Side-chain edits in a minibinder against a Chitinophagaceae acylphosphatase

The target is an acylphosphatase from Chitinophagaceae, or possibly one domain of it: MTTTHLLISGKVQGVFYRISAKKMADQLGVKGWIRNTPDGNVEALLQGDQDIINRFIAWCKKGPDGAQVSSVQVATKDNTALLTAASFEIVS

The starting design is a helical minibinder of 70 residues: MSKFARALRELQELIRRFNRGEPGVLRDIREFAERVRDDREIREFIRLAYEAGEPFQRRALAEVLRELNR

The two are predicted to dock like this:
């Protein structure tokens, strides 16, 4: 099980990005959280099987209709600390 | 463009018009609600957007939910 951090840049706030991401994460079984950053980007922490995380990242590169994703920066850690969240949460 | 994507785009426009105070937007919100009333996916999305989404959208989303729950 891996922990993956995403920084998602572009026109990604105010376009239902986080809500759409939660819908996709729940469908795929990805756990973690997503939030808007003060500088206009979106940040997420993902935990789950690597193949499921890769599918979620592929979606993130496009996002919902209306989003314009400029980049998705990915940082993956092998990590024994487990996320305690039972689902994927929007945290602001 | 899928049915869901079109509804989402329409919802975004209704929110902008509502926030601008445009006349007639409440009627268009009611008509939108009638078109999506039986779509569980769209209704769940709207509920989540109201609860966890952007604060500036909340009053408009509340109006949409009020029409959906009539």
């Amino acid at each position: 099980m891996t922990t993956t951090h995403l920084l998602i840049s572009g026109k990604v706030q105010g376009v239902f990005y986080r809500i759409s991401a939660k819908k996709m994460a729940d469908q795929l079984g990805v756990k973690g959280w997503i939030r808007n950053t003060p500088d206009g980007n979106v940040e997420a922490l993902l935990q789950g099987d690597q193949d499921i995380i890769n599918r979620f990242i592929a979606w993130c590169k496009k996002g919902p209709d209306g989003a314009q994703v400029s980049s998705v920066q990915v940082a993956t850690k092998d990590n024994t600390a487990l996320l305690t969240a039972a689902s994927f949460e929007i945290v602001s | 463009m899928s049915k869901f994507a079109r509804a989402l785009r329409e919802l975004q426009e209704l929110i902008r018009r509502f926030n601008r105070g445009e006349p007639g937007v409440l009627r268009d919100i009611r008509e939108f609600a009638e078109r999506v009333r039986d779509d569980r996916e769209i209704r769940e999305f709207i509920r989540l957007a109201y609860e966890a989404g952007e604060p500036f959208q909340r009053r408009a989303l509340a109006e949409v939910l009020r029409e959906l729950n009539r």

The site centers on a target loop containing Gly14, Val15 and Phe16, and on the following helix, which presents Arg18, Ile19, Ser20, Lys22 and Lys23. Target Asn36, Asp65 and Ile90 lie around this patch, which the binder meets mainly with helices 1 and 3. All structures, and all effects on binding, are computed rather than measured. Each trial edits the current lead, initially the starting design, and is compared with it.

Trial 1, Arg9Glu/Phe45Val/Leu48Trp/Gln57Ile, is strongly disfavored by the calculation. In the current lead, binder Phe45 lies against target Phe16, Ile19 and Ser20, and binder Leu48 against target Ile19 and Lys22. Shrinking one and enlarging the other may spoil the fit of helix 3, but the variant cannot be placed reliably, and the other two edits also alter contact residues.

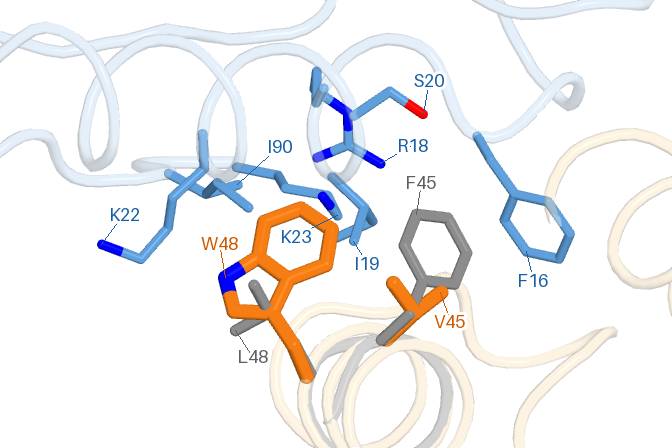
Binder edits Leu48Trp and Phe45Val are overlaid on the earlier pose, with old side chains gray, new ones orange and target residues, including Phe16, Ile19 and Lys22, blue. In every panel, a dashed line is a polar contact in that particular model; a bond that most other predictions lack is treated as absent in the text.

Trial 2 makes Met1Arg/Ala52Ser/Gly53Tyr/Glu54Asp and is predicted to be very harmful. Binder Glu54 reaches from a loop to form a salt bridge with target Arg18 and hydrogen bonds with target Asn36 and the Gly14 backbone. Aspartate keeps the charge but may be too short for this network, while tyrosine may crowd the loop. With no dependable model of the complex, both ideas remain guesses.

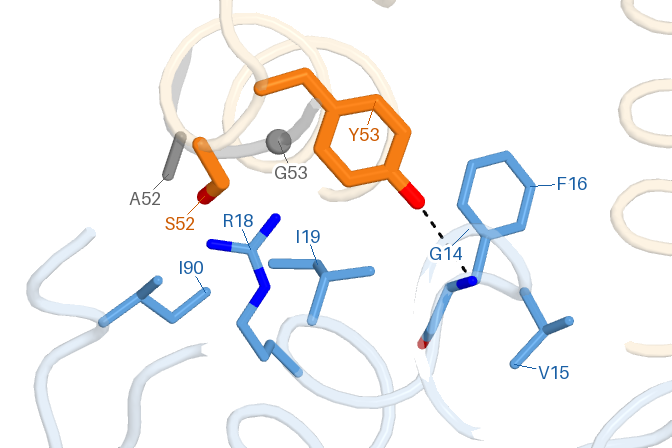
Binder edits Gly53Tyr and Ala52Ser appear with target Gly14, Arg18, Ile19 and Ile90.

In trial 3, Arg9Glu alone is disfavored by the calculation. Arg9, on binder helix 1, forms a salt bridge with target Asp65, whereas the glutamate finds no lasting partner. Replacing an attractive pair with two negative charges is the likely cost.

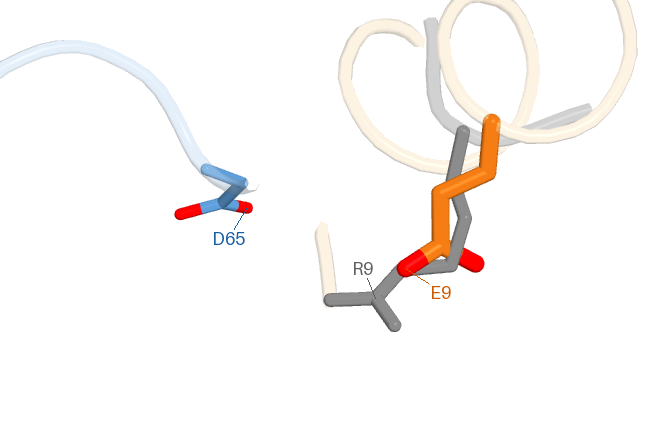
Binder edit Arg9Glu is shown with target Asp65.

The calculation strongly disfavors trial 4, Leu11Ser/Glu41Ile/Leu48Asn/Gln57Phe. Binder Leu11 and Gln57 normally touch target Phe16, and binder Glu41 pairs with target Lys23. The variant's position is uncertain, but making two interface leucines polar and removing a salt bridge could each contribute.

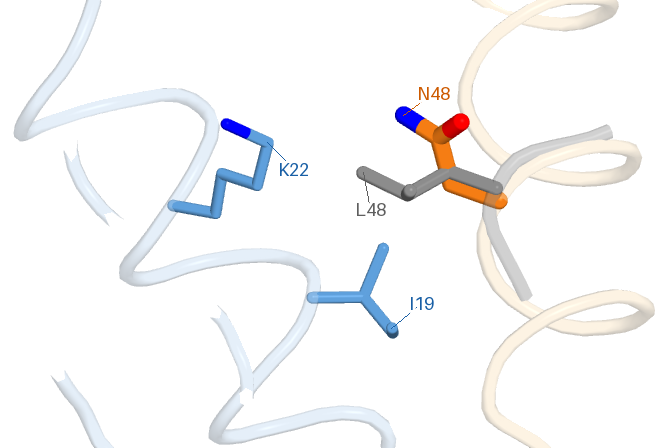
Binder edit Leu48Asn is overlaid on the earlier pose beside target Ile19 and Lys22.

Trial 5, Gln12Tyr, is predicted to be harmful. Gln12 on binder helix 1 rests against target Phe16. An aromatic ring is a chemically reasonable neighbor for phenylalanine, yet no clear binding arrangement emerges, and the contacts do not explain the result.

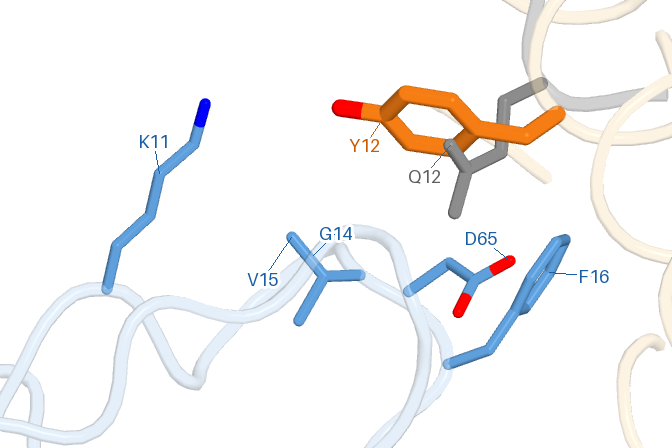
Binder edit Gln12Tyr is drawn with target residues including Lys11, Val15 and Phe16.

Ala49Gln, in trial 6, is strongly disfavored by the calculation. The methyl group of Ala49 on binder helix 3 sits directly against target Phe16. The variant has no well-defined placement, plausibly because a longer, polar side chain cannot fit where the helix comes so close to the ring.

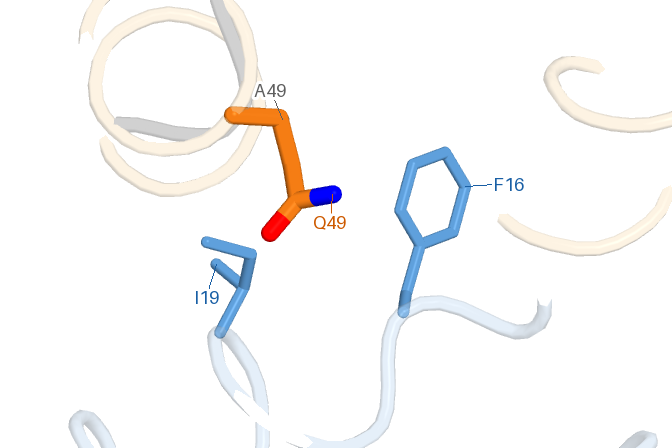
Binder edit Ala49Gln is superimposed on the earlier pose with target Phe16 and Ile19.

Trial 7 combines Glu41Met/Ala49Ile/Ala52Gly/Phe56Trp, and the predicted harm is large. The binder gives up its charged partner for target Lys23, gains a branched side chain next to target Phe16 and loses the methyl that touches target Ile90. Glycine may also loosen helix 3. The modelled complex is too uncertain to separate these effects.

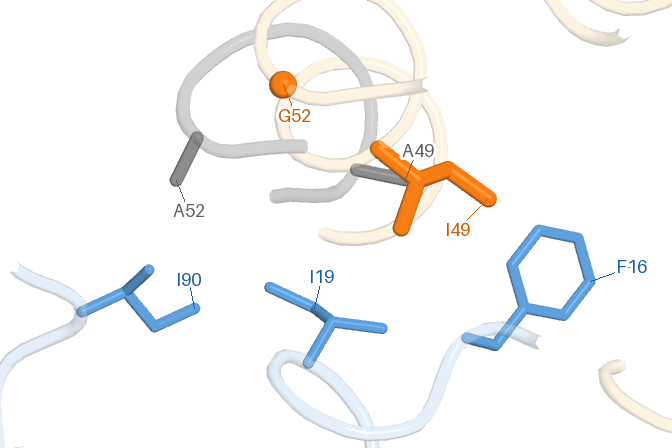
Binder edits Ala52Gly and Ala49Ile appear with target Phe16, Ile19 and Ile90.

Trial 8, Met1Ile/Gln12Leu/Phe45Leu/Ala49Gly, is heavily disfavored by the calculation. Binder Gln12, Phe45 and Ala49 all contact target Phe16 in the current lead. Smaller residues at 45 and 49 could leave that ring poorly enclosed, although there is no trustworthy pose to confirm it.

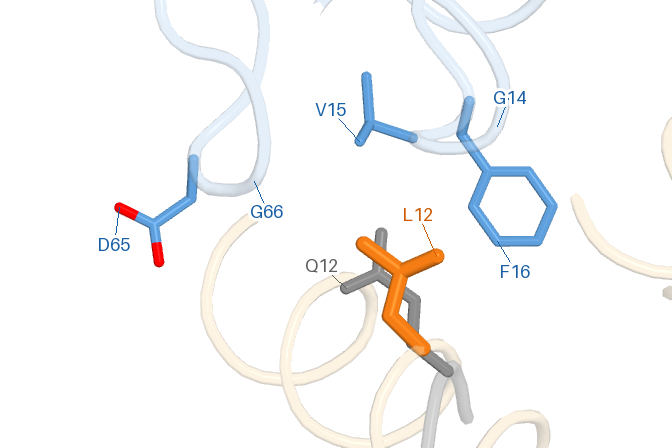
Binder edit Gln12Leu is shown with target residues including Gly14, Val15 and Phe16.

For trial 9, Phe4Tyr/Arg9Gly/Ile15Val/Ala49Leu is predicted to be very harmful. The edits remove the arginine that pairs with target Asp65 and reshape two contacts with target Phe16, trimming binder position 15 and enlarging 49. How the variant would sit is unresolved, and no single edit can be blamed from this trial.

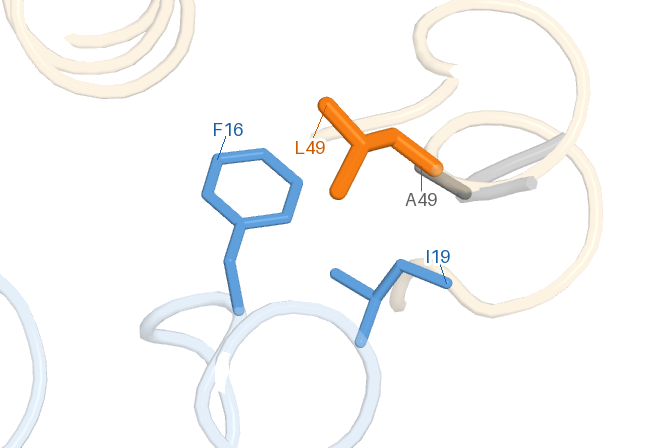
Binder edit Ala49Leu is drawn beside target Phe16 and Ile19.

Trial 10, Glu63Ala, is predicted to be harmless but brings no clear gain, so it is not carried forward. Neither side chain at this position on binder helix 4 keeps contact with the target, which probably explains the tolerance. Elsewhere, binder Leu48 picks up target Ile90 and the binder Ala52 backbone hydrogen-bonds to target Arg18, without evident benefit.

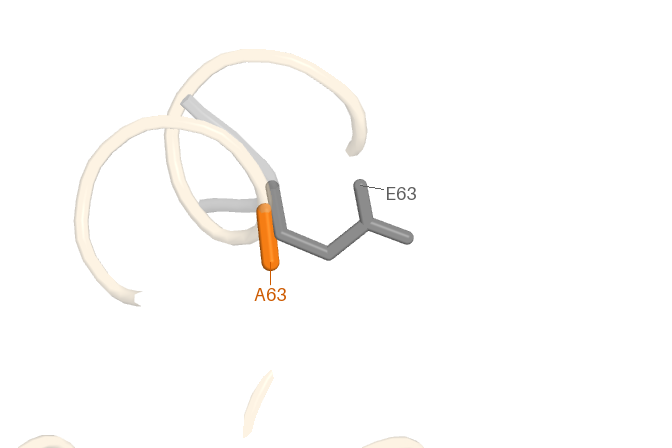
Binder edit Glu63Ala is shown with no target residue near enough to draw.

The calculation strongly disfavors Phe4Leu/Leu11Phe/Glu41Gln/Ala49Lys in trial 11. Binder Phe4 and Glu41 both lie against target Lys23, and glutamine cannot preserve the salt bridge. Binder positions 11 and 49 both grow beside target Phe16, one acquiring a charge. Crowding is a reasonable suspicion, though the variant cannot be positioned with confidence.

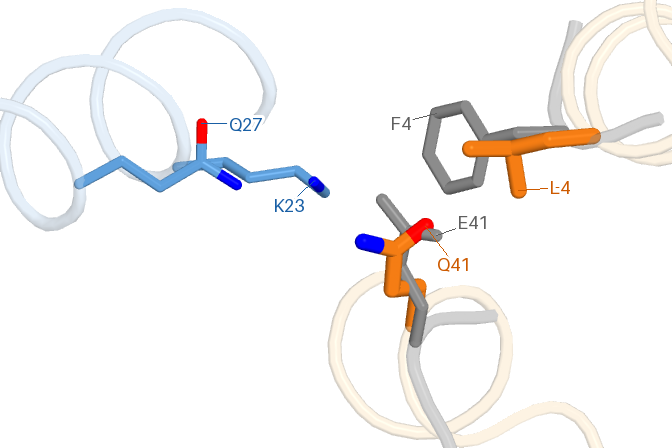
Binder edits Glu41Gln and Phe4Leu are overlaid on the earlier pose with target Lys23 and Gln27.

Trial 12 makes Ala49Leu by itself and is predicted to be very harmful. Leucine is hydrophobic enough to suit target Phe16, yet it leaves the complex ill-defined, as glutamine does. Similar outcomes for a polar and a nonpolar replacement point to size as the problem. This edit could also be enough to account for trial 9.

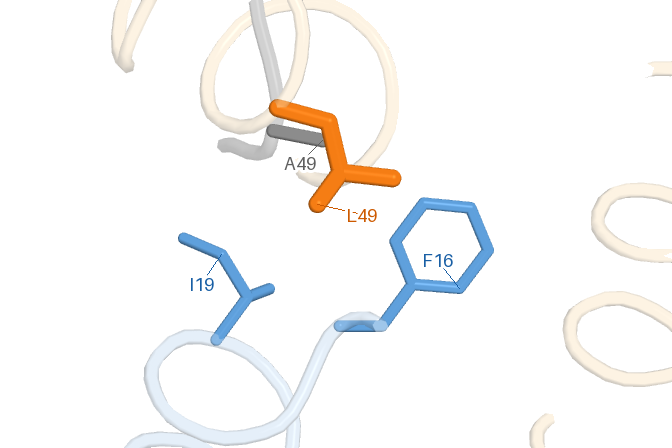
Binder edit Ala49Leu appears with target Phe16 and Ile19.

In trial 13, Leu48Lys is disfavored by the calculation. Leu48 on binder helix 3 covers target Ile19 and Lys22. Lysine probably matches the isoleucine less well and brings a positive charge close to another, although its actual placement is unclear.

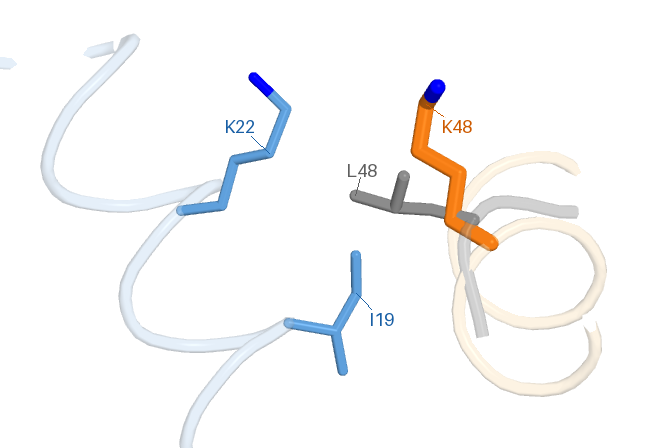
Binder edit Leu48Lys is shown with target Ile19 and Lys22.

Trial 14, Asn19Glu/Glu34Arg/Leu48Glu/Ala52Asp, is predicted to be harmful. Binder Asn19 and Glu34 have no persistent target contacts, while the other two edits put acids at positions facing target Ile19 and Ile90. Glutamate at 48 might have paired with target Lys22, but no convincing complex results. Together with trial 13, this suggests that nonpolar packing matters more than charge at binder position 48.

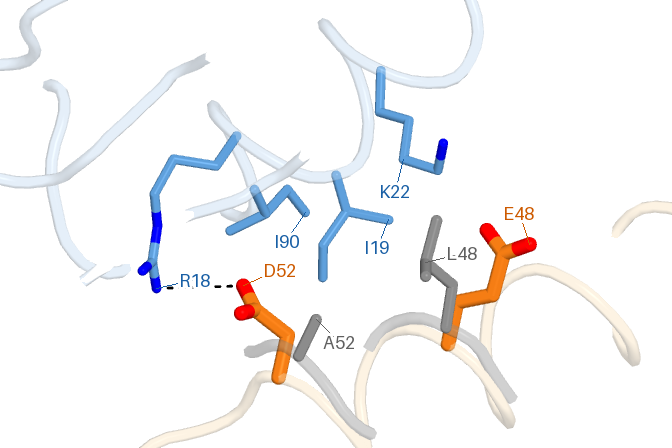
Binder edits Ala52Asp and Leu48Glu are drawn with target Arg18, Ile19, Lys22 and Ile90.

Glu41Ile, alone in trial 15, is disfavored by the calculation. Glu41 on binder helix 3 both lies along target Lys23 and pairs with its charge. Isoleucine could supply only the packing, so the salt bridge appears to matter, though the variant's pose is uncertain.

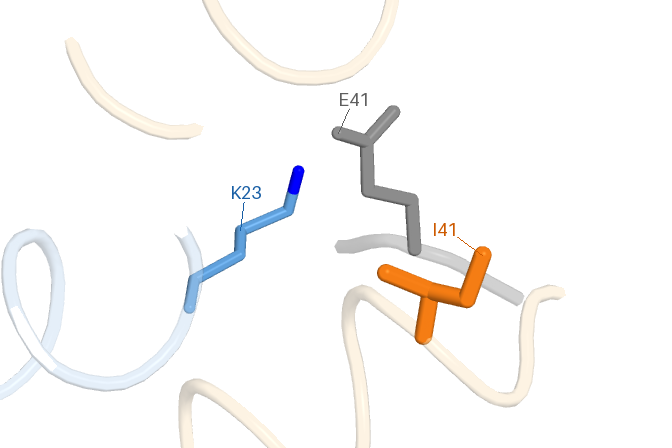
Binder edit Glu41Ile appears beside target Lys23.

Trial 16, Ala52Lys, is strongly favored by the calculation and becomes the current lead. At the end of binder helix 3, lysine keeps the contact that alanine makes with target Ile90, and binder Leu48 now reaches that residue too. The long hydrocarbon stem of lysine may cover the isoleucine better while leaving its charge in water. The added Leu48 contact also appears in trial 10 without benefit, so it is unlikely to explain the gain alone.

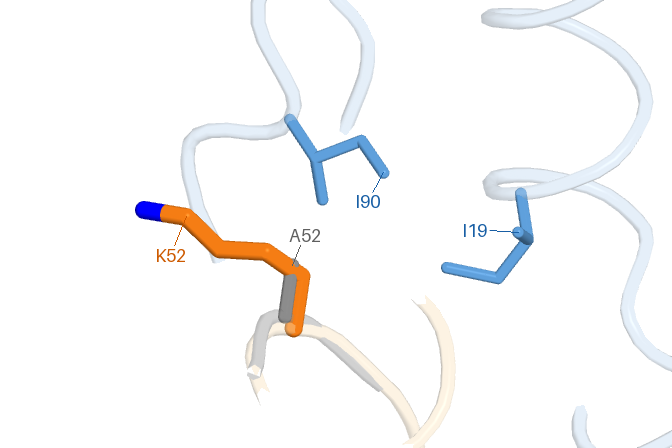
Binder edit Ala52Lys is shown with target Ile19 and Ile90.

Trial 17 applies Glu34Arg/Ala49Leu/Lys52Ala/Phe56His and is predicted to be very harmful. Binder Leu49 still touches target Phe16 and Ile19, but binder position 52 shifts from target Ile90 to Ile19, and binder position 56 loses its contact with target Gly14. Some contacts form elsewhere while others disappear, including that of binder Leu11 with target Phe16. Trials 12 and 16 make the leucine and the return to alanine the likeliest causes.

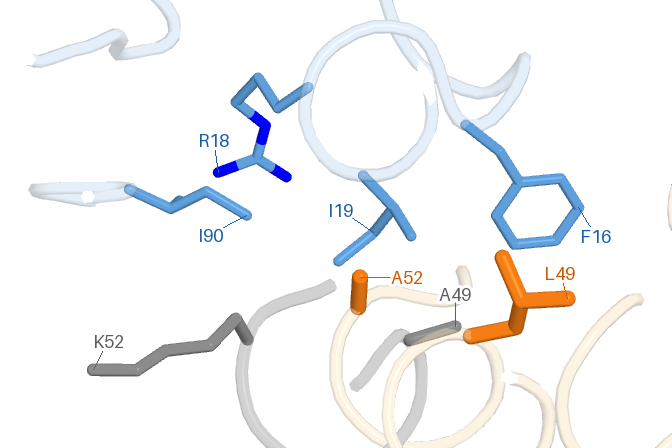
Binder edits Ala49Leu and Lys52Ala appear with target Phe16, Arg18, Ile19 and Ile90.

Trial 18, Leu8Val/Gln12Tyr/Arg20Ala/Phe56Glu, is predicted to be helpful, and all four edits join Lys52 in the current lead. Binder Val8 retains contact with target Phe16. Binder Tyr12 lies against target Val15 and Phe16, giving up the hydrogen bond that Gln12 makes to the Val15 backbone in the previous lead. Binder Ala20 and Glu56 have no stable target partners, and binder Gln57 trades its contact with target Phe16 for a hydrogen bond to the target Gly14 backbone. Binder Phe45 also loses touch with target Ser20.

Broader coverage of the target loop by tyrosine may contribute, but the same edit alone is disfavored in trial 5. Either its effect depends on its surroundings, such as binder Val8 or Lys52, or the accompanying edits outweigh its cost.

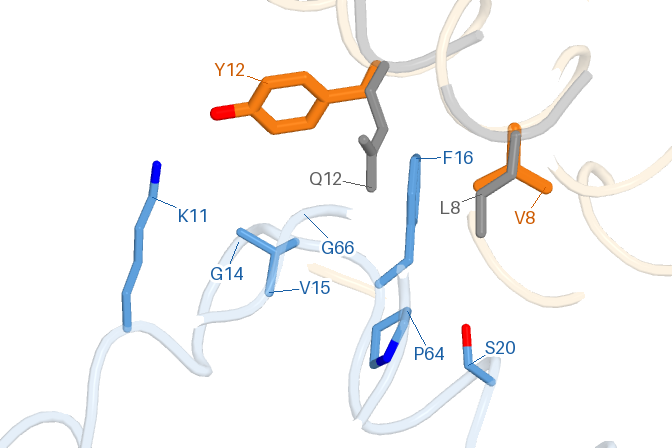
Binder edits Gln12Tyr and Leu8Val are drawn with target residues including Lys11, Val15 and Phe16.

In trial 19, Ile15Glu is disfavored by the calculation. Ile15 on binder helix 1 touches target Phe16; glutamate does not, and binder Val8 loses the ring as well. New contacts, including a hydrogen bond from binder Tyr12 to target Lys11, apparently cannot make up for placing a charge in this hydrophobic cluster.

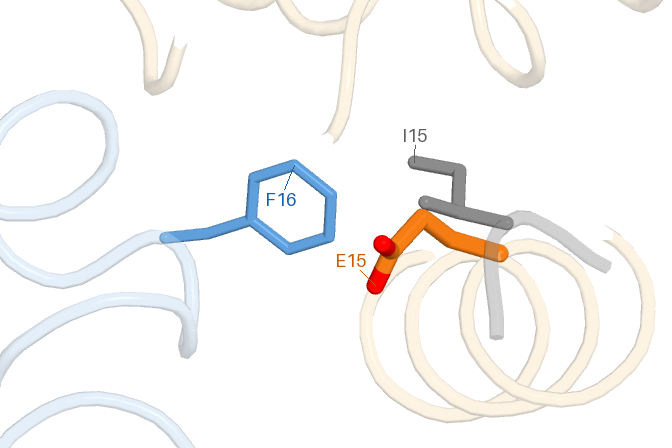
Binder edit Ile15Glu is shown with target Phe16.

The best design overall comes from trial 18 and carries Leu8Val/Gln12Tyr/Arg20Ala/Ala52Lys/Phe56Glu. The calculation strongly favors it over the start and models its interface with confidence. Its sequence is: MSKFARAVRELYELIRRFNAGEPGVLRDIREFAERVRDDREIREFIRLAYEKGEPEQRRALAEVLRELNR

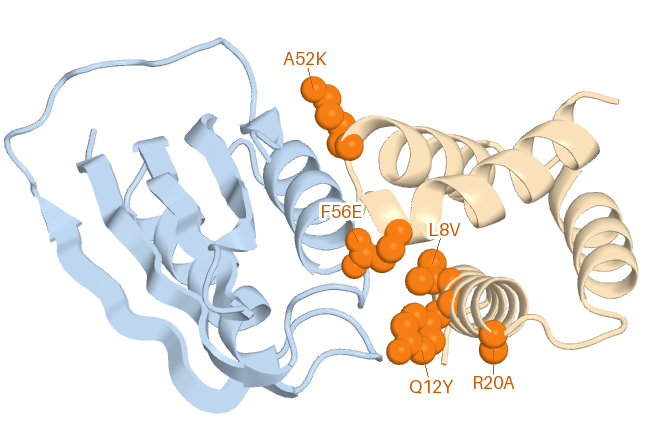
The whole final complex shows the target in pale blue, the binder in pale orange and the side chains that differ from the start as orange spheres.

The predictions favor a binder that encloses target Phe16 in a close-fitting, largely nonpolar pocket, here made of binder Val8, Leu11, Tyr12, Ile15, Phe45 and Ala49. Alongside it, they favor hydrophobic Leu48 on the binder against target Ile19, Lys22 and Ile90, and lysine over alanine at binder position 52. In the final model, that lysine rests on target Ile90 while its backbone hydrogen-bonds to target Arg18. Tyrosine at binder position 12 is supported only in combination with other edits.

Around the pocket, the predictions favor complementary charges: binder Arg9 for target Asp65, and binder Glu41 for target Lys23. Binder Glu54 also keeps its network with target Gly14, Arg18 and Asn36, though no trial isolates its value. The changes to avoid are reversing the charge at binder position 9, removing it at 41, introducing one at 15 or 48, and above all enlarging the alanine at 49.